Designing a minibinder against acyl-CoA thioester hydrolase

A phenylalanine on a helix of acyl-CoA thioester hydrolase marks this binding site, beside a stretch of strands and a leucine-bearing loop. A 74-residue helical minibinder meets the site with its first and third helices. All structures and outcomes here are computed predictions of that interface, not measurements.

Target: MSLPKILECQTKIRFQDCDPFNHLNNAAYINYMINAREDQVEKHYKLDIFEMAKNHGVSWVVSTNQIAYMRPALLMETVTVQSQLIHFNESELFVELRMYNEDKTELKAVMWSTFVHFNLLKQKRWKHDEQLHSLFESVKNPTPQSSFEERIKSLKPQKV

Starting binder: SLIMLAVRQLAAYLRRRAPIFNRRDLRRFERLARRVARRFDAVGDDDDEELSALVERLFRLFIRMLREAEEAQQ

Predicted starting complex, target first:
């Protein structure tokens, strides 16, 4: 009955997204992680963002991203992307995304993203309905750290 | 602005999923999105009536494209 709070999926790093050193371009991390989150919420929450646009004229728009790069993702590497909803309000979602190597032994990047609920036809910010609010309340999973900087420090390996 | 972020996000979605959409509609969307961008650059304000009308046409086209793609996959 309980939905998972931490979602994940795997994806492969493609040639067109890499720099001449065969490392994933810094800007491309964002697309890989956002696309992974979209697939994850569809699979696990039955929340098809674009089905909502089709049937209800609403969506979520990515309005901010904060990202930290720790290790390069490599051409043709299979990476694991995890995500979780860390906070929400009437019209916004705050999501943490993490990119790892395939077996999650090496953290490659961490991102905090803000999504704003938006009515396409009214062209303005929109409130989450009761069903969405109930979903987000049931799966929210805050981090102990209140700032991105503190979160990043907590996720880095400790040096002796 | 949220409007222009939405336009760019929808354009990116269509490029990512291009094979499932009608090619003529993809071209129509791209042409209309360029008109939206040009008007936005000219006025720089989300409150412009012509901009709002162009954006509405764009979003209605997007929604129609989603519905048609779903029907074709049945």
């Amino acid at each position: 009955m309980s939905l998972p709070k931490i979602l994940e999926c795997q994806t492969k790093i493609r040639f067109q997204d890499c720099d001449p050193f065969n490392h994933l371009n810094n800007a491309a991390y964002i697309n890989y992680m956002i696309n992974a989150r979209e697939d994850q919420v569809e699979k696990h929450y039955k929340l098809d963002i674009f089905e909502m646009a089709k049937n209800h004229g609403v969506s979520w728009v990515v309005s901010t991203n904060q990202i930290a790069y720790m290790r390069p993702a490599l051409l043709m590497e299979t990476v694991t992307v995890q995500s979780q909803l860390i906070h929400f309000n009437e019209s916004e979602l705050f999501v943490e995304l993490r990119m790892y190597n395939e077996d999650k032994t090496e953290l490659k990047a961490v991102m905090w993203s803000t999504f704003v609920h938006f009515n396409l036809l009214k062209q303005k910010r929109w409130k989450h309905d009761e069903q969405l609010h109930s979903l987000f309340e049931s799966v929210k999973n805050p981090t102990p750290q209140s700032s991105f900087e503190e979160r990043i420090k907590s996720l880095k390996p400790q040096k002796v | 602005s949220l409007i222009m972020l939405a336009v760019r996000q929808l354009a990116a979605y269509l490029r990512r999923r291009a094979p499932i959409f009608n090619r003529r509609d993809l071209r129509r969307f791209e042409r209309l999105a360029r008109r939206v961008a040009r008007r936005f650059d000219a006025v720089g304000d989300d409150d412009d009536e012509e901009l709002s009308a162009l954006v509405e046409r764009l979003f209605r086209l997007f929604i129609r494209m989603l519905r048609e793609a779903e029907e074709a996959q049945q």

Each round makes replacements in the incumbent, the best binder so far, and is judged against it.

1. Q: What do L2→R and I63→Q do, when L2 rests on target V116 and F118, and I63 on target K54 and L121? A: Predicted affinity decreases sharply, and the binder cannot be placed reliably. Making two hydrophobic contact residues polar probably undermines the fit. The starting design remains the incumbent.

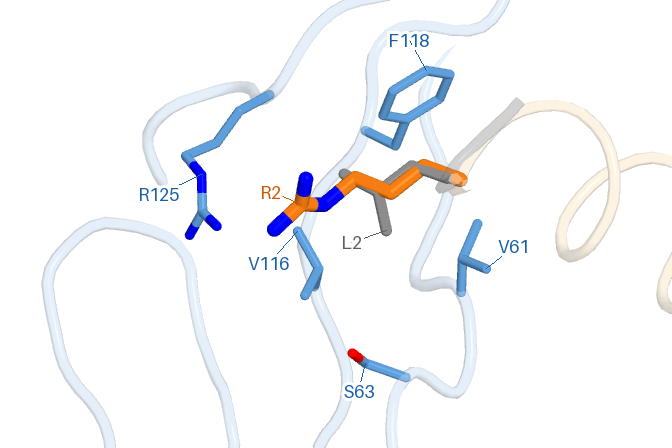
Binder L2→R near target V116 and F118, with the old side chain gray, the new one orange and target residues blue. Only one of the repeated predictions is pictured each time, with dashes for its possible hydrogen bonds; some don't hold up in repeat predictions, and the text doesn't count them.

2. Q: How about L5→N and F62→L, where L5 touches target V61 and S63, and F62 target F50? A: The pair is predicted to be harmless but is not kept. N5 hydrogen-bonds to the target's V62 backbone, while L62 finds no steady partner. Binder Y13 and R17 pick up target I49 and F50, perhaps compensating.

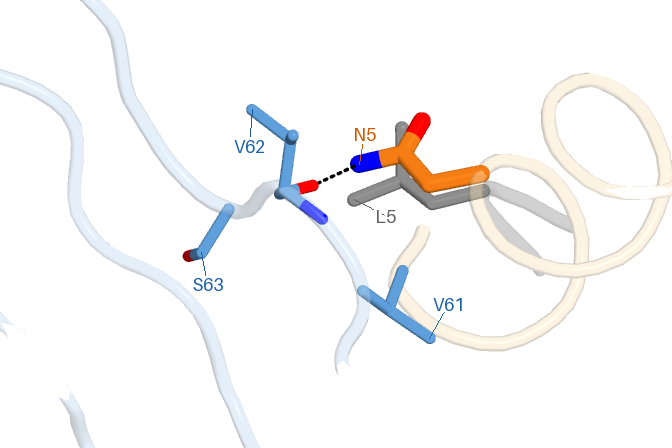
L5→N beside target V61, V62 and S63.

3. Q: With A6 against target F118 and F62 against target F50, what follows A6→V and F62→E? A: They are predicted to be very harmful and are dropped. V6 adds target V61, E62 only grazes target L120, and binder Q9 loses its bond to the target's W60 backbone. A charge in hydrophobic surroundings or crowding at position 6 could be responsible.

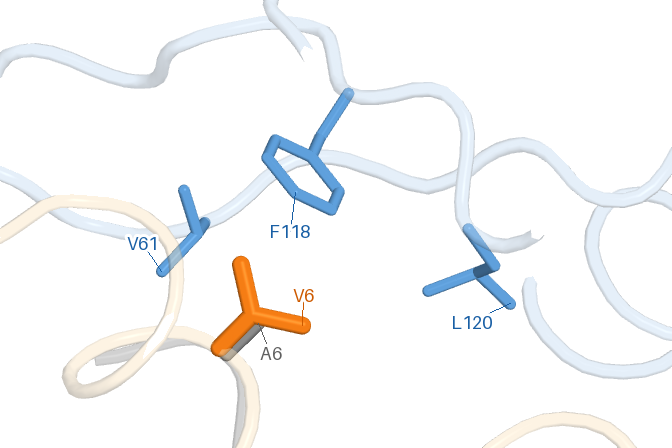
A6→V with target V61, F118 and L120.

4. Q: L66 lies on target F50 and K54, and R67 hydrogen-bonds to the K54 backbone. What of L66→E and R67→Q? A: Predicted affinity decreases, so the incumbent stands. E66 retains only F50, and Q67 touches K54 without the bond. Losing either the hydrophobic cover or that anchor may explain it.

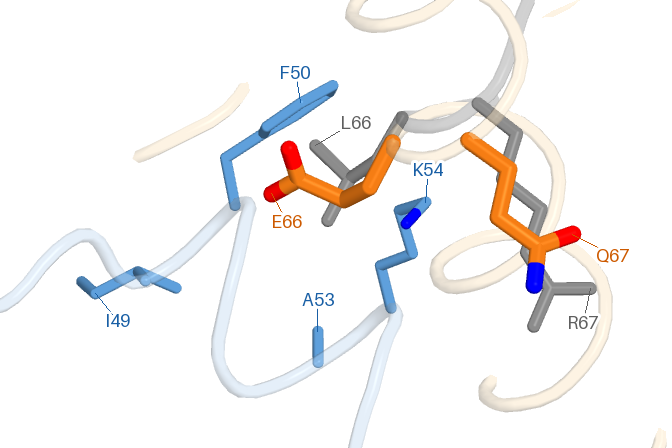
L66→E and R67→Q near target F50 and K54.

5. Q: L10 brushes target L120, and E56 target Q123. What happens with L10→F and E56→K? A: Predicted affinity hardly moves, and neither is adopted. F10 reaches target F50, S59 and L120, while K56 stays peripheral. Binder R16 and R60 lose packing against target N35 and L121, possibly cancelling any gain.

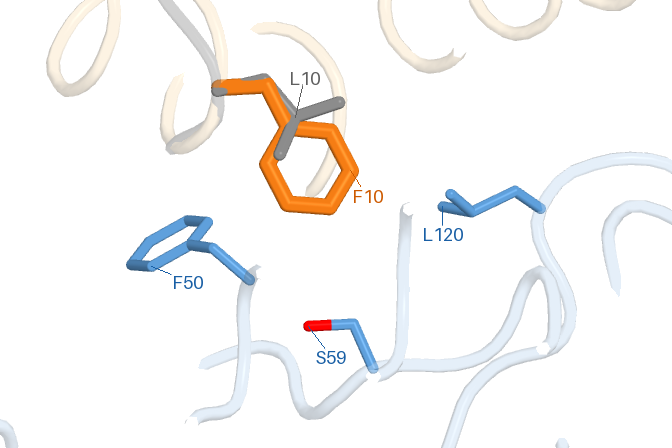
L10→F among target F50, S59 and L120.

6. Q: What if L66→N and R67→E replace the residues lying against target F50 and K54? A: A large decrease in predicted affinity rules them out. N66 leaves F50, and E67 scarcely meets K54, with no backbone bond. Binder R60 and I63 also lose target L121, suggesting that the third helix sits differently.

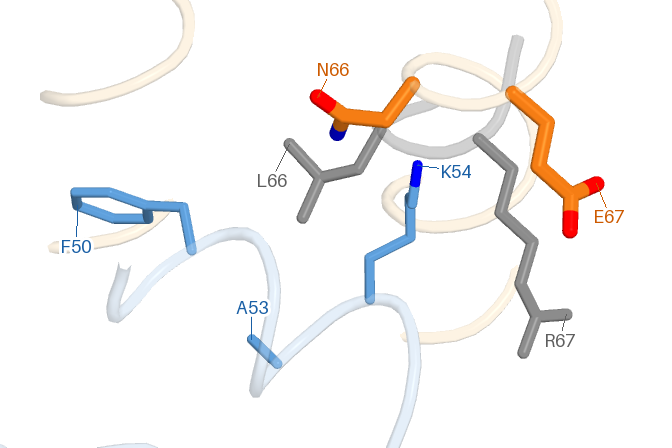
L66→N and R67→E beside target F50, A53 and K54.

7. Q: How do L2→M and R67→D fare, given L2 on target V116 and F118, and R67 bonded to target K54? A: This round is predicted to be harmful and is discarded. M2 keeps leucine's partners and adds target V61, though binder I3 loses F118. D67 lacks the backbone bond, a loss shared with rounds 4 and 6 and thus a plausible cause.

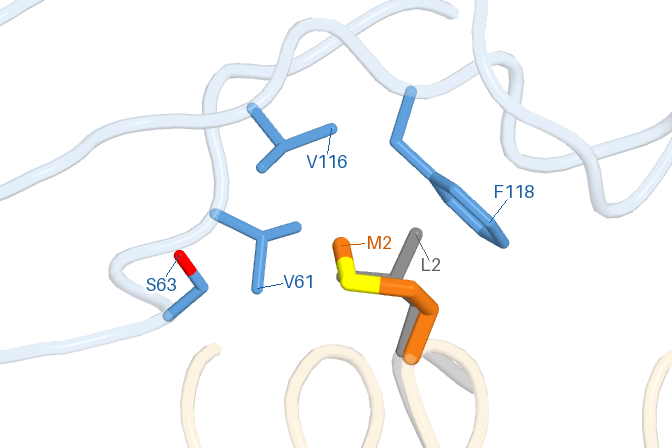
L2→M with target V61, V116 and F118.

8. Q: A6 touches target F118, and V55 target Q123. What comes of A6→G and V55→M? A: Predicted affinity decreases steeply, no dependable binding arrangement emerges, and the incumbent stays. Glycine removes a methyl group and tends to loosen helices, but the bulkier methionine could also contribute.

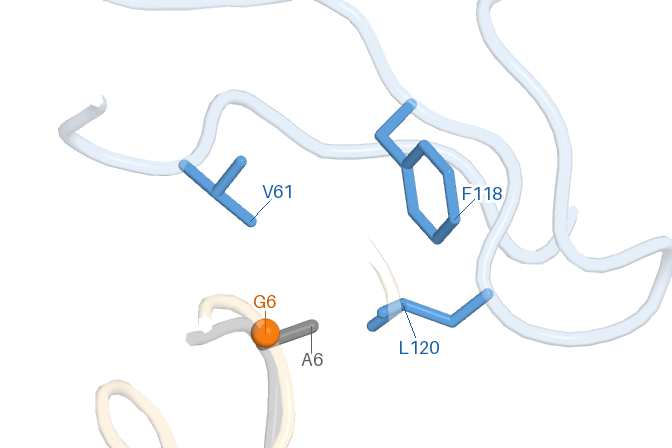
A6→G near target V61, F118 and L120.

9. Q: I3 meets target F118 and Q123, while Q9 hydrogen-bonds to the target backbone at W60 and V62. What do I3→L and Q9→Y bring? A: They are predicted to be strongly harmful and are set aside. L3 keeps the same partners. Y9 bonds to target E38 but gives up the backbone, which suggests that the strand's exposed polar groups need a partner.

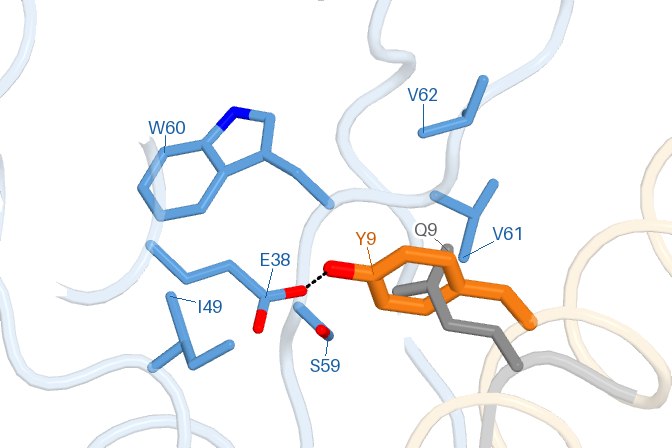
Q9→Y with target E38, W60, V61 and V62.

10. Q: What about Q9→N and L10→I, replacing that backbone-bonding glutamine and the leucine skimming target L120? A: The combination is predicted to be harmless, leaving the incumbent in place. N9 still bonds to target V62, and I10 still skims L120. A shorter amide apparently preserves enough of the strand interaction.

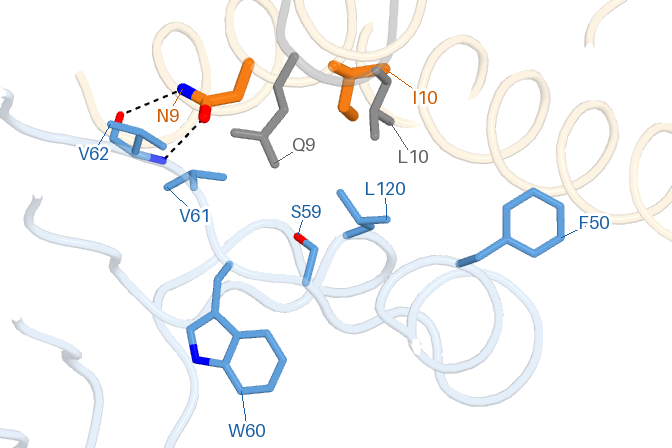
Q9→N and L10→I near target W60, V62 and L120.

11. Q: What results from A6→G with F62→I, where the old residues touch target F118 and F50 respectively? A: Predicted affinity decreases greatly, and both are rejected. G6 only grazes target V61, and I62 has no lasting contact. Since leucine at 62 also loses contact in the neutral round 2, glycine is the likelier cause.

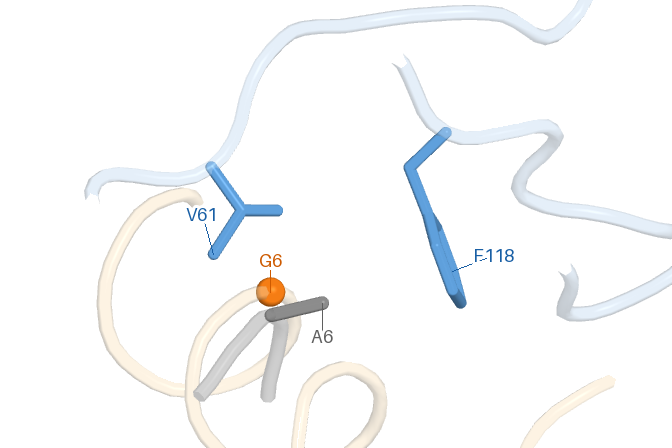
A6→G beside target V61 and F118.

12. Q: Q9 bonds to the target strand, and F59 sits against target F118 and L120. How do Q9→F and F59→Y compare? A: The prediction is that they are very harmful, so neither stays. F9 touches target F50 and V61 but cannot make the backbone bonds. Y59 leaves F118 and bonds to the target's A53 backbone. Either loss could matter.

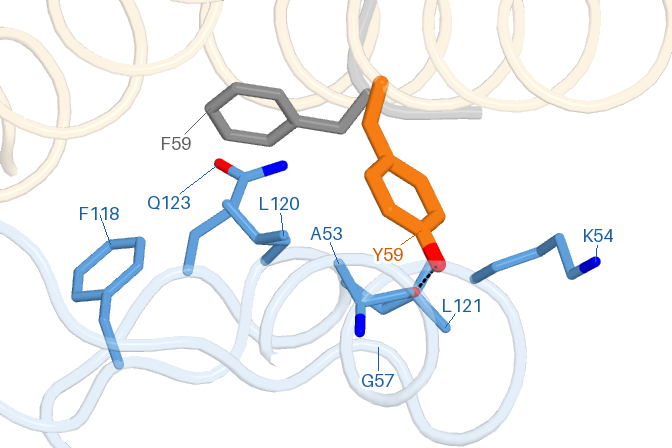
F59→Y among target A53, G57, F118, L120 and L121.

13. Q: S52 hydrogen-bonds to target Q123, and F62 touches target F50. What do S52→R and F62→Y do? A: Predicted affinity increases, and this design becomes the incumbent. R52 lies along Q123 and bonds to its backbone, while Y62 lightly contacts target F50, A53 and L120. Binder Y13 and R17 gain target I49 and F50. Arginine's reach may help, though neither replacement is tested alone.

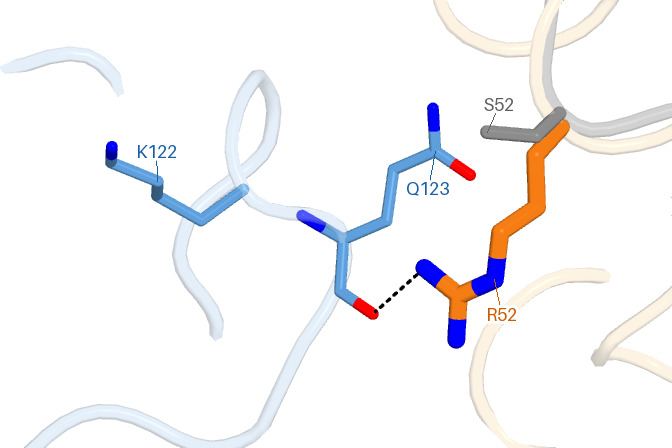
S52→R beside target K122 and Q123.

14. Q: A12 has no steady partner, and V55 touches target Q123. What follows A12→R and V55→A? A: The pair is predicted to be helpful and is carried forward. R12 hydrogen-bonds to target N35 and forms a salt bridge with target E38, while binder R16 gains one with target D39. A55 mostly withdraws from Q123. Added positive charge facing this acidic patch is the likely benefit.

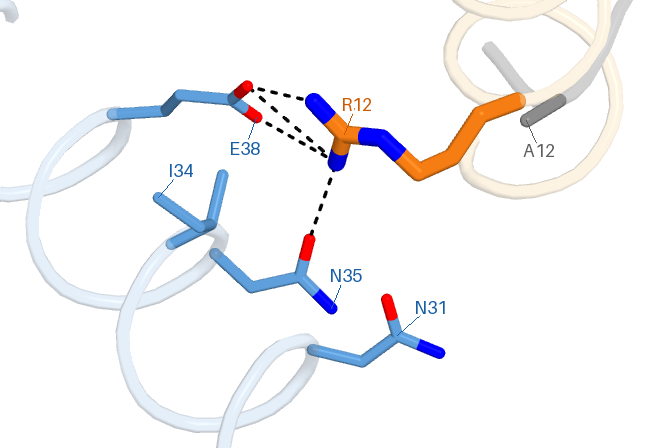
A12→R with target N31, I34, N35 and E38.

15. Q: In the incumbent, loop residue F21 touches target F50, and F59 covers target F118, L120 and Q123. What of F21→V and F59→L? A: Predicted affinity decreases markedly, so the incumbent holds. V21 loses its contact, and L59 keeps only L120. The smaller side chains seem unable to span what the rings cover.

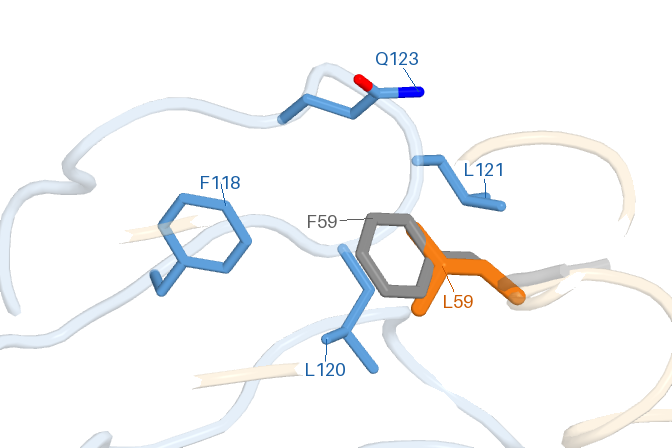
F59→L near target F118, L120 and Q123.

16. Q: And R12→Y with F59→L, when R12 engages target N35 and E38, and F59 target F118, L120 and Q123? A: These are predicted to be severely harmful and are not retained. Y12 keeps a bond to N35, but the salt bridges from binder positions 12 and 16 to target E38 and D39, respectively, disappear. L59 again holds only L120, pointing to a need for phenylalanine.

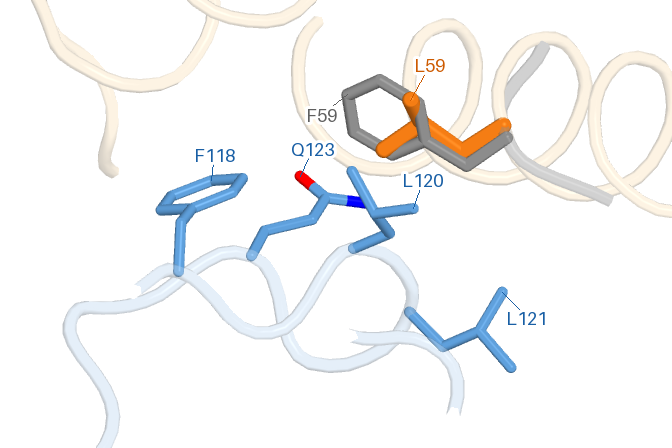
F59→L with target F118, L120, L121 and Q123.

17. Q: L66 rests on target F50 and K54, while E70 pairs with K54 but lies near the like-charged target E51. What do L66→I and E70→F change? A: They are predicted to be harmless, and the incumbent continues. I66 keeps leucine's contacts, and F70 lies against F50, E51 and K54. New packing and relief from repulsion may offset the lost salt bridge.

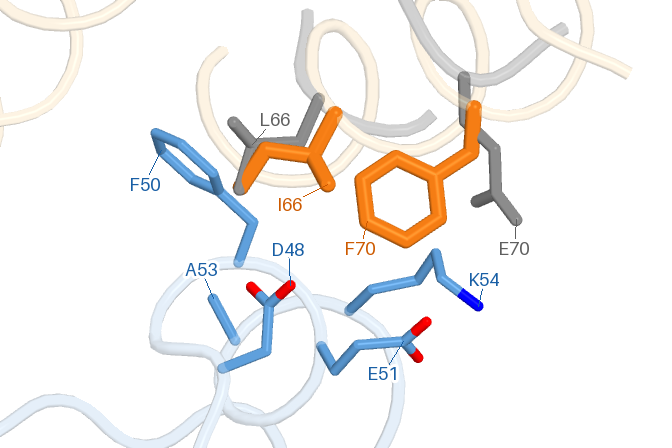
L66→I and E70→F near target F50, E51 and K54.

18. Q: With Y62 against target L120 and E70 paired with target K54, how do Y62→H and E70→D fare? A: A large decrease in predicted affinity excludes them. H62 merely brushes target A53, while D70 keeps both the salt bridge and the proximity to target E51. The contacts do not account well for so large a drop.

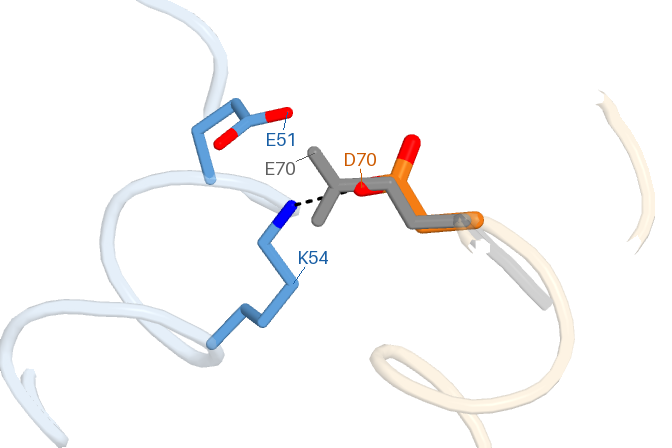
E70→D beside target E51 and K54.

19. Q: R52 bonds to the target backbone at K122 and Q123, and A55 grazes Q123. What happens with R52→E and A55→V? A: Predicted affinity decreases, and the incumbent is retained. V55 regains Q123, but E52 keeps only the bond made by its own backbone. Glutamate probably cannot stand in for arginine as a donor to the target's carbonyls.

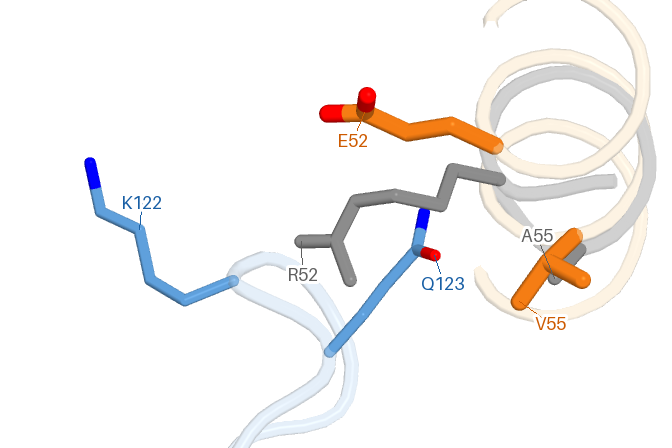
R52→E and A55→V near target K122 and Q123.

The best design comes from round 14 and carries A12→R, S52→R, V55→A and F62→Y. Its interface is confidently modelled, and its predicted affinity exceeds that of the start.

Final binder: SLIMLAVRQLARYLRRRAPIFNRRDLRRFERLARRVARRFDAVGDDDDEELRALAERLFRLYIRMLREAEEAQQ

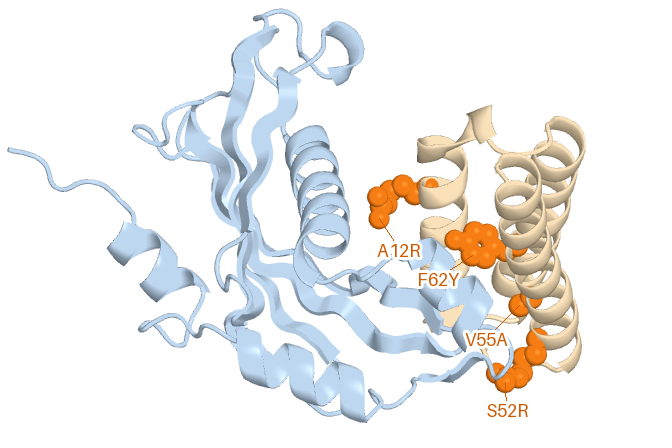
The final complex, with the target pale blue, the binder pale orange and side chains that differ from the start as orange spheres.

What does this target want? The predictions favor hydrophobic residues at binder positions 2 and 63, alanine at 6 and phenylalanine at 59, covering target V116, F118, L120 and L121. Around target F50 they favor binder Y13, F21 and leucine or isoleucine at 66, with tyrosine nearby at 62. They also favor an amide at binder position 9 for the strand backbone, arginines at 12 and 16 for target E38 and D39, and arginines at 52 and 67 for the target backbone at K122, Q123 and K54.

Binder positions 5, 10, 56 and 70 look more tolerant. Because every round pairs two replacements, individual effects remain inferred, but the predictions disfavor glycine at 6, aromatic rings at 9, leucine or tyrosine at 59, glutamate or histidine at 62, polar residues at 66, and giving up arginine at 52 or 67.